Mutating an antibody Fv against a pyocin knob domain-containing protein

The target is a pyocin knob domain-containing protein from Phocaeicola plebeius: MGGLLGINPSWLRWKGVLEIEVDVNTIIEPGIYQILSSHTGNNKPPIFGLLEVYGDEKGANITVQRVTSFTTNTSVQRVKSSANNWTQWE

The starting Fv, with VH and VL each numbered sequentially: VH: EVQLVQSGPEVKKPGASIKVSCRASGYNFIGYGITWVRQAPGQGLEWMGWILIFERYTNSAQKFQGRVTMTTDTSTSTAYMEVRSLRSDDTAVYYCARDQDEFSGQPSAGYWGQGTLVTVSS VL: DIVMTQSPLSLPVTLGQPASISCRSSRGLVNSNGNSYLNWFQQRPGQSPRRLIHNASNRDSGVPDRFSGSGSRTDFTLKISRVEAEDVGVYYCMQTFKSLPTFGQGTKVEIK

A model of the two together, with the target as the first chain:
């Protein structure tokens, strides 16, 4: 089924499991990642599971990060609304 | 109470394989990772690998990546580690350990099995 | 890989006296939230290892208060304030900051 609301399929690309020491602020390329319970890097979310990254193709202006827990029915998200300015995980 | 009970000691010849079992009880098996550590006679502890069962993630030390396989059987709450192509320097006590107590996914090895002595000799 | 270096490797001590074991990592083990990814283990002769300290300074349940951990970034210390006969064994530090955990070489504590 083609792009019903103009959604770009590249936003659903699997990007892999994050290395545990990576600063999560640096994950701005749109796609789907896994963040492990053992993550040690800066700015890590309070839960672990599936990390979805949305934004413009350049990643320069707006980035949304959403983490959905593998173990509970919970999620958290945050937004980069300008360069290097992230909201809190919630 | 949390328990990890390992299979008994084994003697193997070089070139053979060994599969060590680690049966867990007293907790939700899939909610925690299992770490494998070995200790050669008179030597220190050497981390071998780690399996996060729920997260479906495994990692092992580069020196073992090609001849070590870690698996689980969730129906029996048992973890397995197989070491193939055994050499004499694989003689060691092999331990399983459970991670991720209240420390949220750190592989900190809070609970340990009793160890399994594997002797490789010709 | 993160290299963990312990000193001393052998530590003869007198009963009732303090003991101190150093562990140094090849990189920092503390993240921006202040978590220290450093653990201490004790292995008595003929026994499995037992975790004593997690998060660099937090004593595990059931560990006597004569054991304490301290340190930051790359330099960590395990102290025994007054050594008892049951404290004989080998002590290891271990980092969990990177996905390949690594142990120090071990420090053998014995009564002289």
């Amino acid at each position: 089924m083609g792009g019903l609301l103009g959604i770009n399929p590249s936003w659903l690309r699997w990007k892999g499991v994050l290395e545990i020491e990576v600063d999560v602020n640096t994950i701005i390329e749109p796609g789907i990642y896994q963040i492990l319970s053992s993550h040690t890097g800066n700015n890590k979310p309070p839960i672990f599971g599936l990390l979805e990254v949305y934004g413009d193709e350049k990643g320069a202006n707006i980035t949304v990060q959403r983490v959905t827990s593998f173990t509970t029915n919970t999620s958290v998200q945050r937004v980069k609304s300008s360069a290097n300015n992230w909201t809190q995980w919630e | 109470e949390v328990q990890l009970v390992q299979s008994g000691p084994e003697v193997k010849k070089p070139g053979a394989s060994i599969k060590v079992s680690c049966r867990a009880s007293g907790y939700n098996f899939i909610g925690y990772g299992i770490t494998w550590v070995r200790q050669a006679p008179g030597q220190g502890l050497e981390w071998m690998g780690w399996i996060l069962i729920f997260e479906r993630y495994t990692n092992s030390a580069q020196k073992f990546q090609g001849r070590v396989t870690m698996t689980t059987d969730t129906s029996t709450s048992t973890a397995y580690m197989e070491v193939r192509s055994l050499r004499s320097d694989d003689t060691a006590v092999y331990y399983c350990a459970r991670d991720q107590d209240e420390f949220s996914g750190q592989p900190s090895a809070g609970y340990w099995g009793q160890g399994t002595l594997v002797t490789v000799s010709s | 890989d993160i290299v963990m270096t312990q000193s001393p490797l052998s530590l003869p001590v007198t009963l009732g006296q303090p003991a101190s074991i150093s562990c140094r990592s090849s990189r920092g083990l503390v993240n921006s939230n202040g978590n220290s990814y450093l653990n201490w283990f004790q292995q008595r002769p003929g026994q499995s290892p037992r975790r004593l300290i997690h998060n660099a300074s937090n004593r595990d349940s059931g560990v006597p208060d004569r054991f304490s951990g301290s340190g930051s970034r790359t330099d960590f210390t395990l102290k025994i304030s007054r050594v008892e006969a049951e404290d004989v064994g080998v002590y290891y530090c271990m980092q969990t900051f990177k996905s390949l955990p690594t142990f120090g070489q071990g420090t053998k504590v014995e009564i002289k």

All structures and binding effects here are model predictions, and experiments might show something different.

1. The first candidate is VL Asn35Thr, in CDR-L1, where the asparagine only grazes the target's Lys44. Predicted binding is essentially unchanged. Threonine makes no lasting contact with the target, which suggests that little depends on this marginal touch. The starting Fv remains the working design.

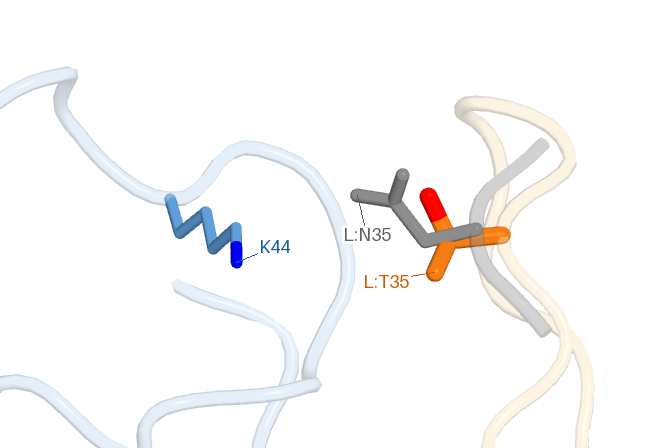
VL Asn35Thr beside the target's Lys44, with the old side chain gray, the new one orange and target residues blue. The close-ups each come from a single predicted structure, whose polar contacts are dashed; the text counts only contacts that most of the models share.

2. This candidate pairs VL Asn31Arg with VL Phe97Tyr. Asn31, in CDR-L1, hydrogen-bonds to the backbone of the target's Thr40. Phe97, in CDR-L3, lies against target Glu21 and Thr40 and bonds to Thr40 through its own backbone. The pair is predicted to bind much more weakly and is dropped. No reliable pose emerges, so there are no new contacts to read. A long arginine or an added hydroxyl might crowd Thr40, but the two effects cannot be separated.

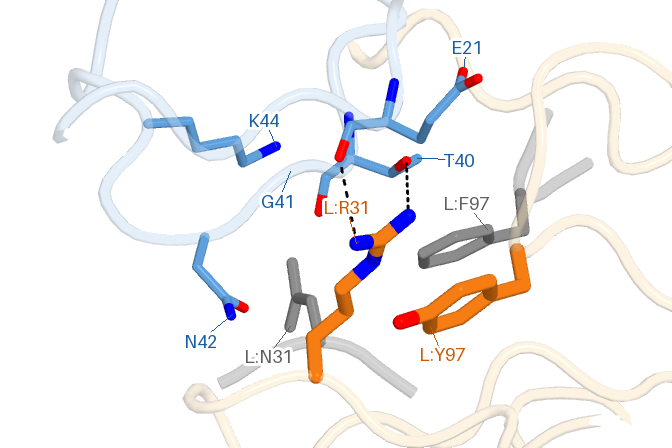
VL Asn31Arg and Phe97Tyr, with target Glu21, Thr40, Asn42 and Lys44.

3. Next come VH Phe54Tyr and VH Glu55Ile, both in CDR-H2. Phe54 rests on the target's Phe70 and Thr71. Glu55 lies against target Leu36 and Phe48, hydrogen-bonds to the side chain and backbone of Ser37, and bonds to Gln34 through its own backbone. Predicted binding is weaker, and neither mutation is kept. The binding mode is uncertain. Isoleucine cannot make glutamate's side-chain hydrogen bonds, a plausible cause, though the tyrosine may contribute.

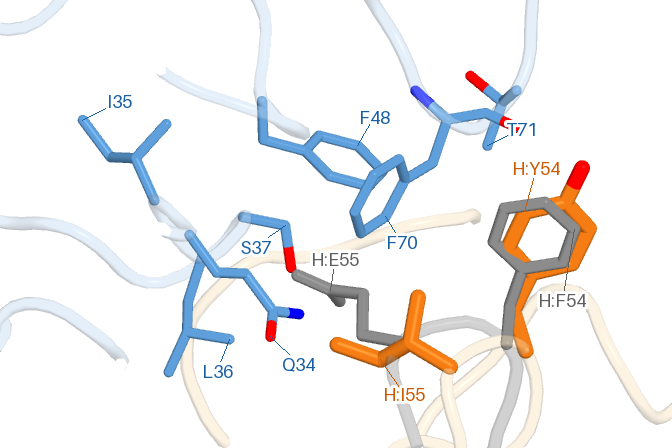
VH Glu55Ile and Phe54Tyr overlaid on the working design's pose, with target Gln34, Leu36, Ser37, Phe48, Phe70 and Thr71.

4. VL Ser32Asn and VL Ser99Leu go in together. Ser32, in CDR-L1, touches the target's Asn42 and makes a backbone hydrogen bond to it, while Ser99, in CDR-L3, sits against target Ile20. This candidate is predicted to bind more tightly and becomes the working design. Both new residues keep the same partners, and VH Phe54 trades its contact with target Thr71 for one with Phe48. Leucine probably offers Ile20 a better nonpolar surface, and asparagine suits the polar loop around Asn42, but either could account for the gain.

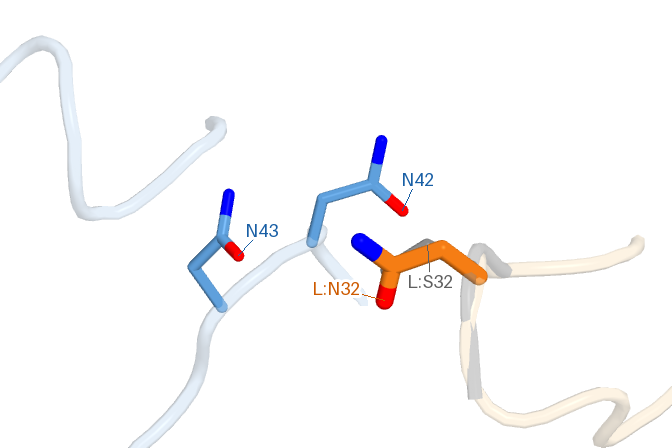
VL Ser32Asn with target Asn42 and Asn43.

5. VL Phe97Gln and VL Leu99Tyr alter the CDR-L3 residues that cover target Glu21 and Thr40, and target Ile20, respectively. The candidate is predicted to bind far more weakly, so both mutations are discarded. It has no dependable pose. Glutamine may be a poor substitute for a flat ring, or tyrosine may be too bulky beside Ile20.

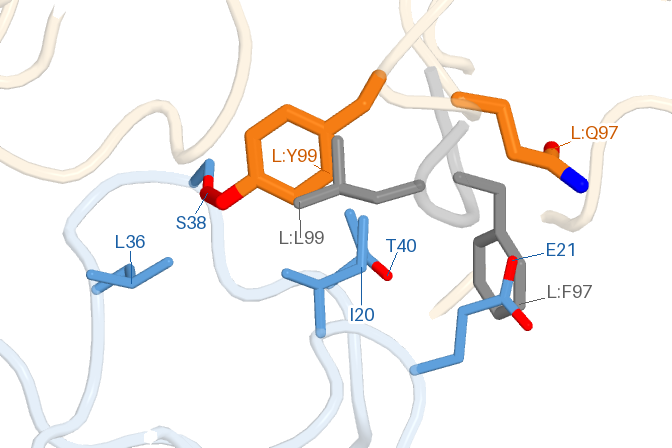
VL Phe97Gln and Leu99Tyr, with target Ile20, Glu21 and Thr40.

6. Here the mutations are VH Tyr57Asp and VL Tyr37Leu. Tyr57, in CDR-H2, leans on the target's Val17 and Leu36. Tyr37, in CDR-L1, meets target Thr40 and hydrogen-bonds to Lys44. Much weaker binding is predicted, and both tyrosines stay. The complex cannot be placed with confidence, but chemistry suggests two costs: aspartate puts a charge against a nonpolar patch, and leucine has no hydroxyl for Lys44.

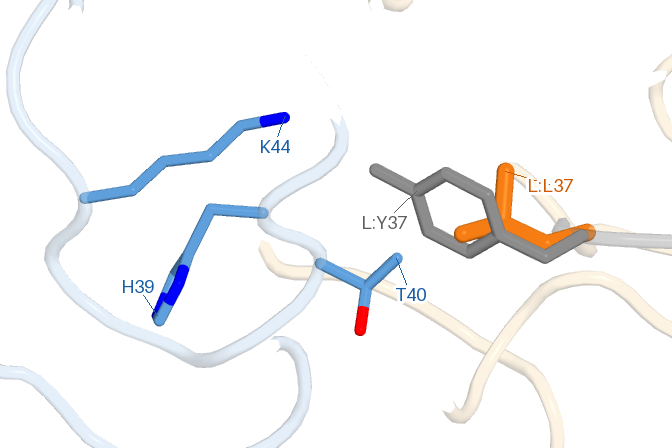
VL Tyr37Leu overlaid on the working design's pose, with target His39, Thr40 and Lys44.

7. VH Gly105Asp is combined with VL Tyr37Gln. Gly105, in CDR-H3, brushes the target's Ser37 and Ser38, and Tyr37 again starts out touching Thr40 and Lys44. This pair too is predicted to bind much more weakly and is set aside, with no trustworthy pose. Glutamine can hydrogen-bond but may lack the ring's reach and packing, and there may be no room for a side chain at VH 105. Neither Tyr37 replacement is made alone, so its role remains an inference.

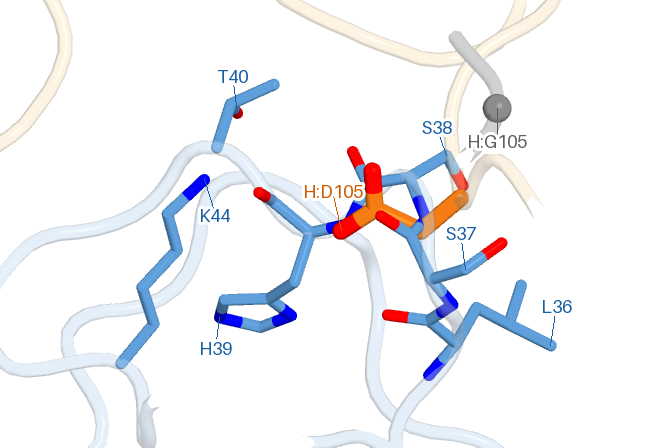
VH Gly105Asp overlaid on the working design's pose, with target Leu36, Ser37, Ser38 and His39.

8. This candidate carries VH Phe54Leu and VL Asn33Leu. Phe54 now rests on the target's Phe48, while Asn33, in CDR-L1, makes only glancing contact with target Lys44. The prediction is tighter binding, and both leucines join the working design. Leu33 settles against Lys44, whereas Leu54 just skims Thr71. Lysine's long hydrocarbon stem makes a reasonable partner for leucine, so that contact may explain the gain, though the paired change leaves it unproven. A ring at VH 54 appears dispensable.

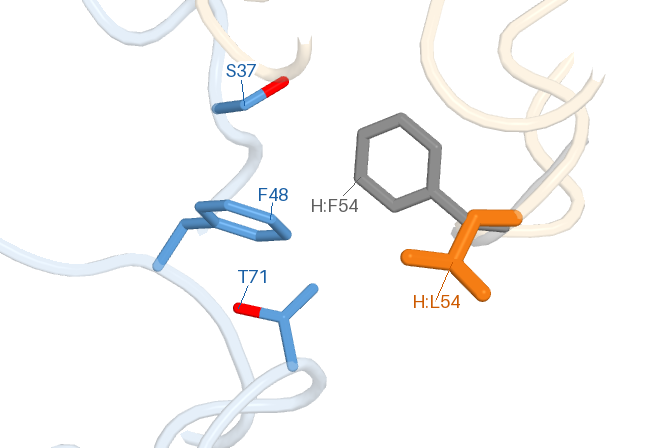
VH Phe54Leu with target Ser37, Phe48 and Thr71.

9. VL Leu100Pro changes a CDR-L3 residue that has no persistent contact with the target. The candidate is predicted to bind more tightly, and the proline is carried forward. It has no persistent contact either, so contacts do not explain the result. Proline restricts the backbone and might steady the loop that presents VL Phe97, Lys98 and Leu99.

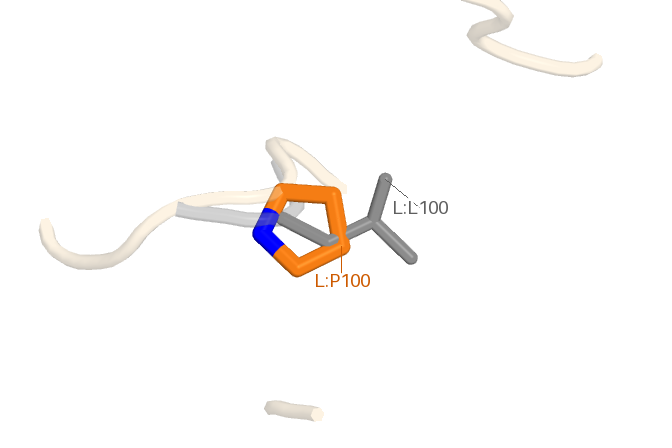
VL Leu100Pro, with no target residue close enough to be drawn.

10. The next mutation is VL Asn32Tyr. In the current working design, Asn32 keeps its packing and backbone bond with the target's Asn42, and also hydrogen-bonds to the backbone and side chain of Asn43. With tyrosine, the Fv is predicted to bind far more weakly, so Asn32 stays. The ring touches both target asparagines and retains the backbone bonds, but the bond to the Asn43 side chain disappears. VL Leu33 and Tyr37 also lose their hold on target Lys44, while VL Lys98 gains a salt bridge to Glu21. The bulkier residue probably shifts CDR-L1, at a cost the salt bridge does not repay.

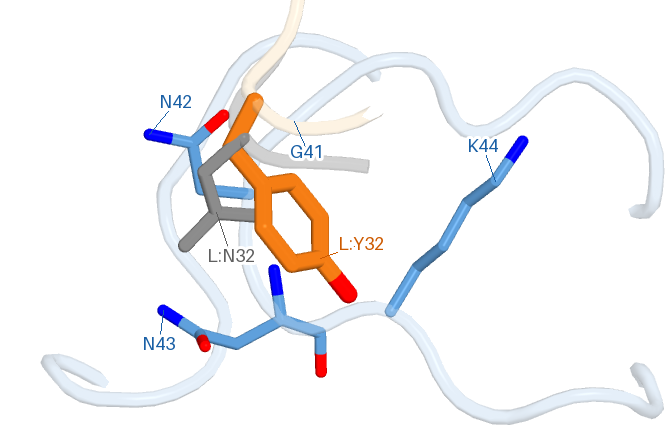
VL Asn32Tyr with target Gly41, Asn42, Asn43 and Lys44.

11. VL Asn32His comes with VL Phe97Thr, changing the residue bonded to target Asn42 and Asn43 and the ring over Glu21 and Thr40. Predicted binding is much weaker, and the working design stands. His32 bonds to Asn42 but loses Asn43, and Thr97 retains only the backbone bond to Thr40. VL Leu33 and Tyr37 again lose Lys44, and VH Gly105 loses a backbone bond to target Ser37, although VH Leu54 gains packing on Thr71. The echo of the tyrosine result suggests that rings at VL 32 unsettle CDR-L1, but the missing Phe97 ring could matter as much.

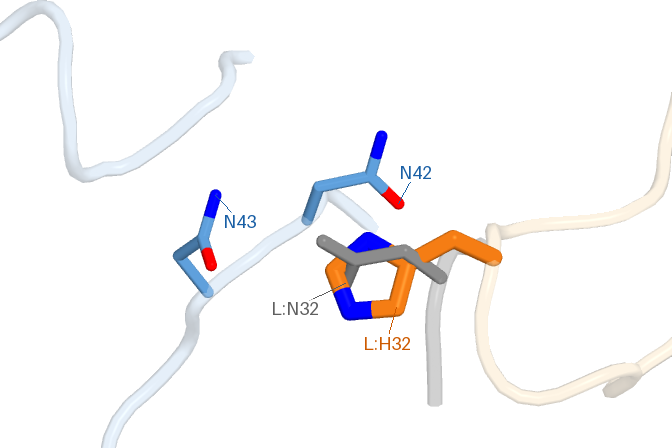
VL Asn32His with target Asn42 and Asn43.

12. VL Asn31Glu, on its own, replaces the amide that hydrogen-bonds to the target's Thr40 backbone. It is predicted to bind much more weakly and is not kept. No convincing pose is found, even though target Lys44 offers an opposite charge nearby. Together with the arginine candidate, this suggests that the site favors a short, neutral amide over a longer side chain of either charge.

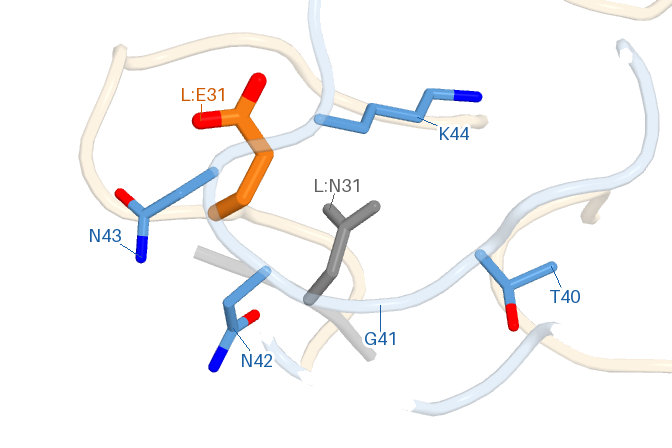
VL Asn31Glu with target Thr40, Gly41, Asn42 and Lys44.

13. VL Phe97Asn is also made alone, swapping out the ring that lies on target Glu21 and Thr40. Far weaker binding is predicted, so phenylalanine remains. Asn97 keeps the backbone bond to Thr40 but loses the packing, just as threonine does. With no second mutation involved, this is the clearest sign that the ring itself matters.

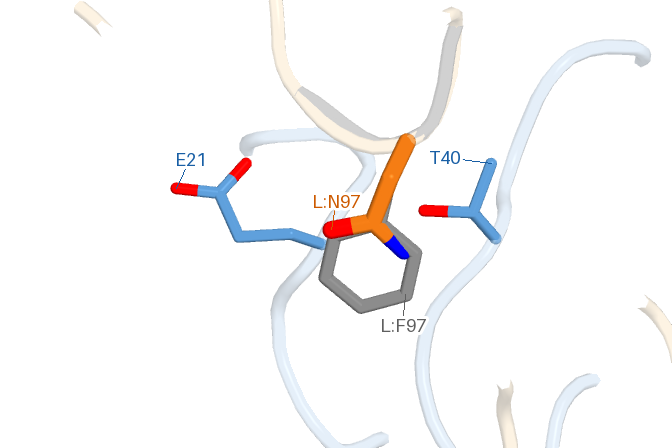
VL Phe97Asn with target Glu21 and Thr40.

14. This candidate combines VH Pro107Ala and VL Leu99Asp. Pro107, in CDR-H3, lightly touches the target's Ser38, and Leu99 sits on target Ile20. The pair is predicted to bind much more weakly and is left behind. Its pose is unresolved. A carboxylate is a poor match for Ile20 and may be repelled by neighboring Glu21, while removing the proline could loosen CDR-H3.

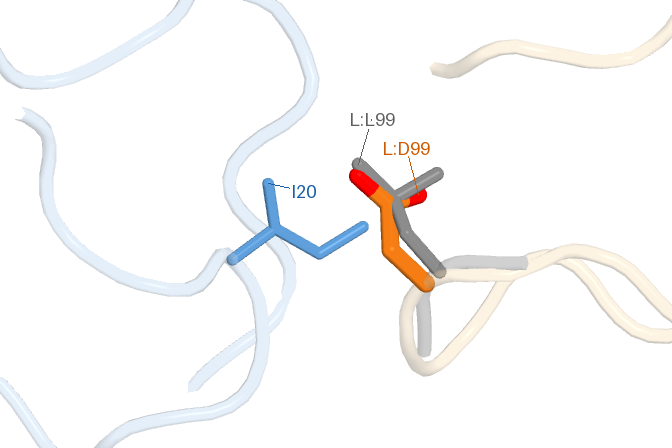
VL Leu99Asp overlaid on the working design's pose, with target Ile20.

15. VH Glu55Tyr is paired with VL Asn31Leu. Glu55 bonds to the target's Gln34 and Ser37 and lies against Leu36, Ser37 and Phe48, and Asn31 bonds to the Thr40 backbone. Predicted binding is far weaker, and neither mutation is adopted. Again there is no reliable pose. Leucine cannot replace the amide's hydrogen bond and tyrosine is unlikely to reproduce the carboxylate's, so either loss could be responsible.

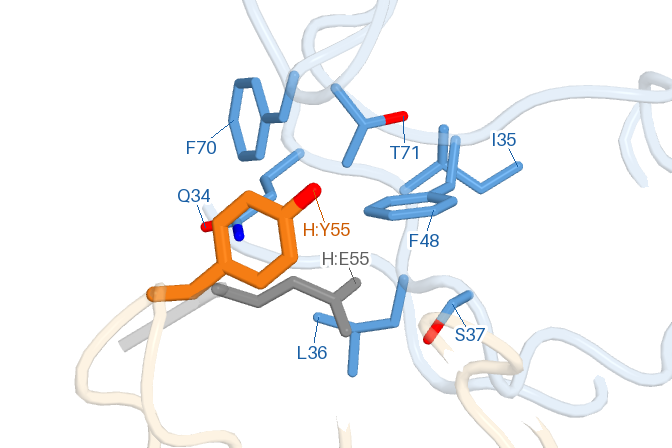
VH Glu55Tyr overlaid on the working design's pose, with target Gln34, Leu36, Ser37 and Phe48.

The best design overall is candidate 9, carrying VH Phe54Leu and VL Ser32Asn, Asn33Leu, Ser99Leu and Leu100Pro. It has a confidently modelled interface and is predicted to bind much more tightly than the starting Fv.

Its sequence is: VH: EVQLVQSGPEVKKPGASIKVSCRASGYNFIGYGITWVRQAPGQGLEWMGWILILERYTNSAQKFQGRVTMTTDTSTSTAYMEVRSLRSDDTAVYYCARDQDEFSGQPSAGYWGQGTLVTVSS VL: DIVMTQSPLSLPVTLGQPASISCRSSRGLVNNLGNSYLNWFQQRPGQSPRRLIHNASNRDSGVPDRFSGSGSRTDFTLKISRVEAEDVGVYYCMQTFKLPPTFGQGTKVEIK

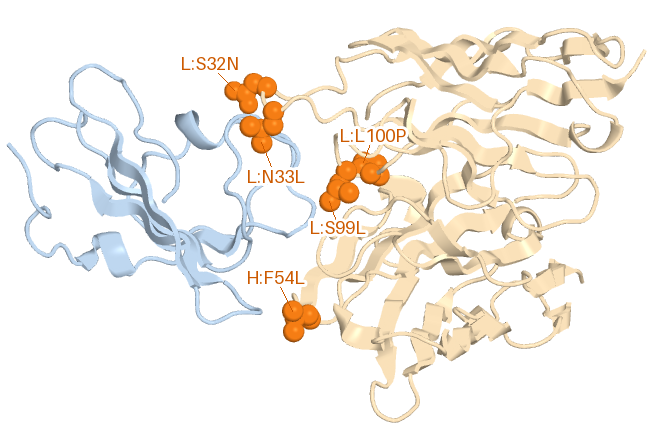
The whole final complex, with the target pale blue, the Fv pale orange and side chains that differ from the start as orange spheres.

The predictions favor a binder that meets the target's Ser37 to Lys44 loop with well-fitted hydrogen bonds and surrounds them with nonpolar packing. Single mutations give the firmest support to asparagine at VL 31 for the Thr40 backbone, asparagine at VL 32 for Asn42 and Asn43, phenylalanine at VL 97 over Glu21 and Thr40, and proline at VL 100, outside the contact surface.

Paired mutations point more tentatively to leucines at VL 33 and 99 against target Lys44 and Ile20, tyrosine at VL 37 for Thr40 and Lys44, glutamate at VH 55 for Ser37, tyrosine at VH 57 over Val17 and Leu36, and glycine at VH 105. VH Trp50, Leu52 and Phe103 also touch the target in the final model but are untested, while VL 35 and VH 54 seem to tolerate some change. The predictions argue against long or charged residues at VL 31, rings at VL 32, small polar replacements for VL Phe97 and, less certainly, acidic side chains facing the target's Val17, Ile20 or Leu36.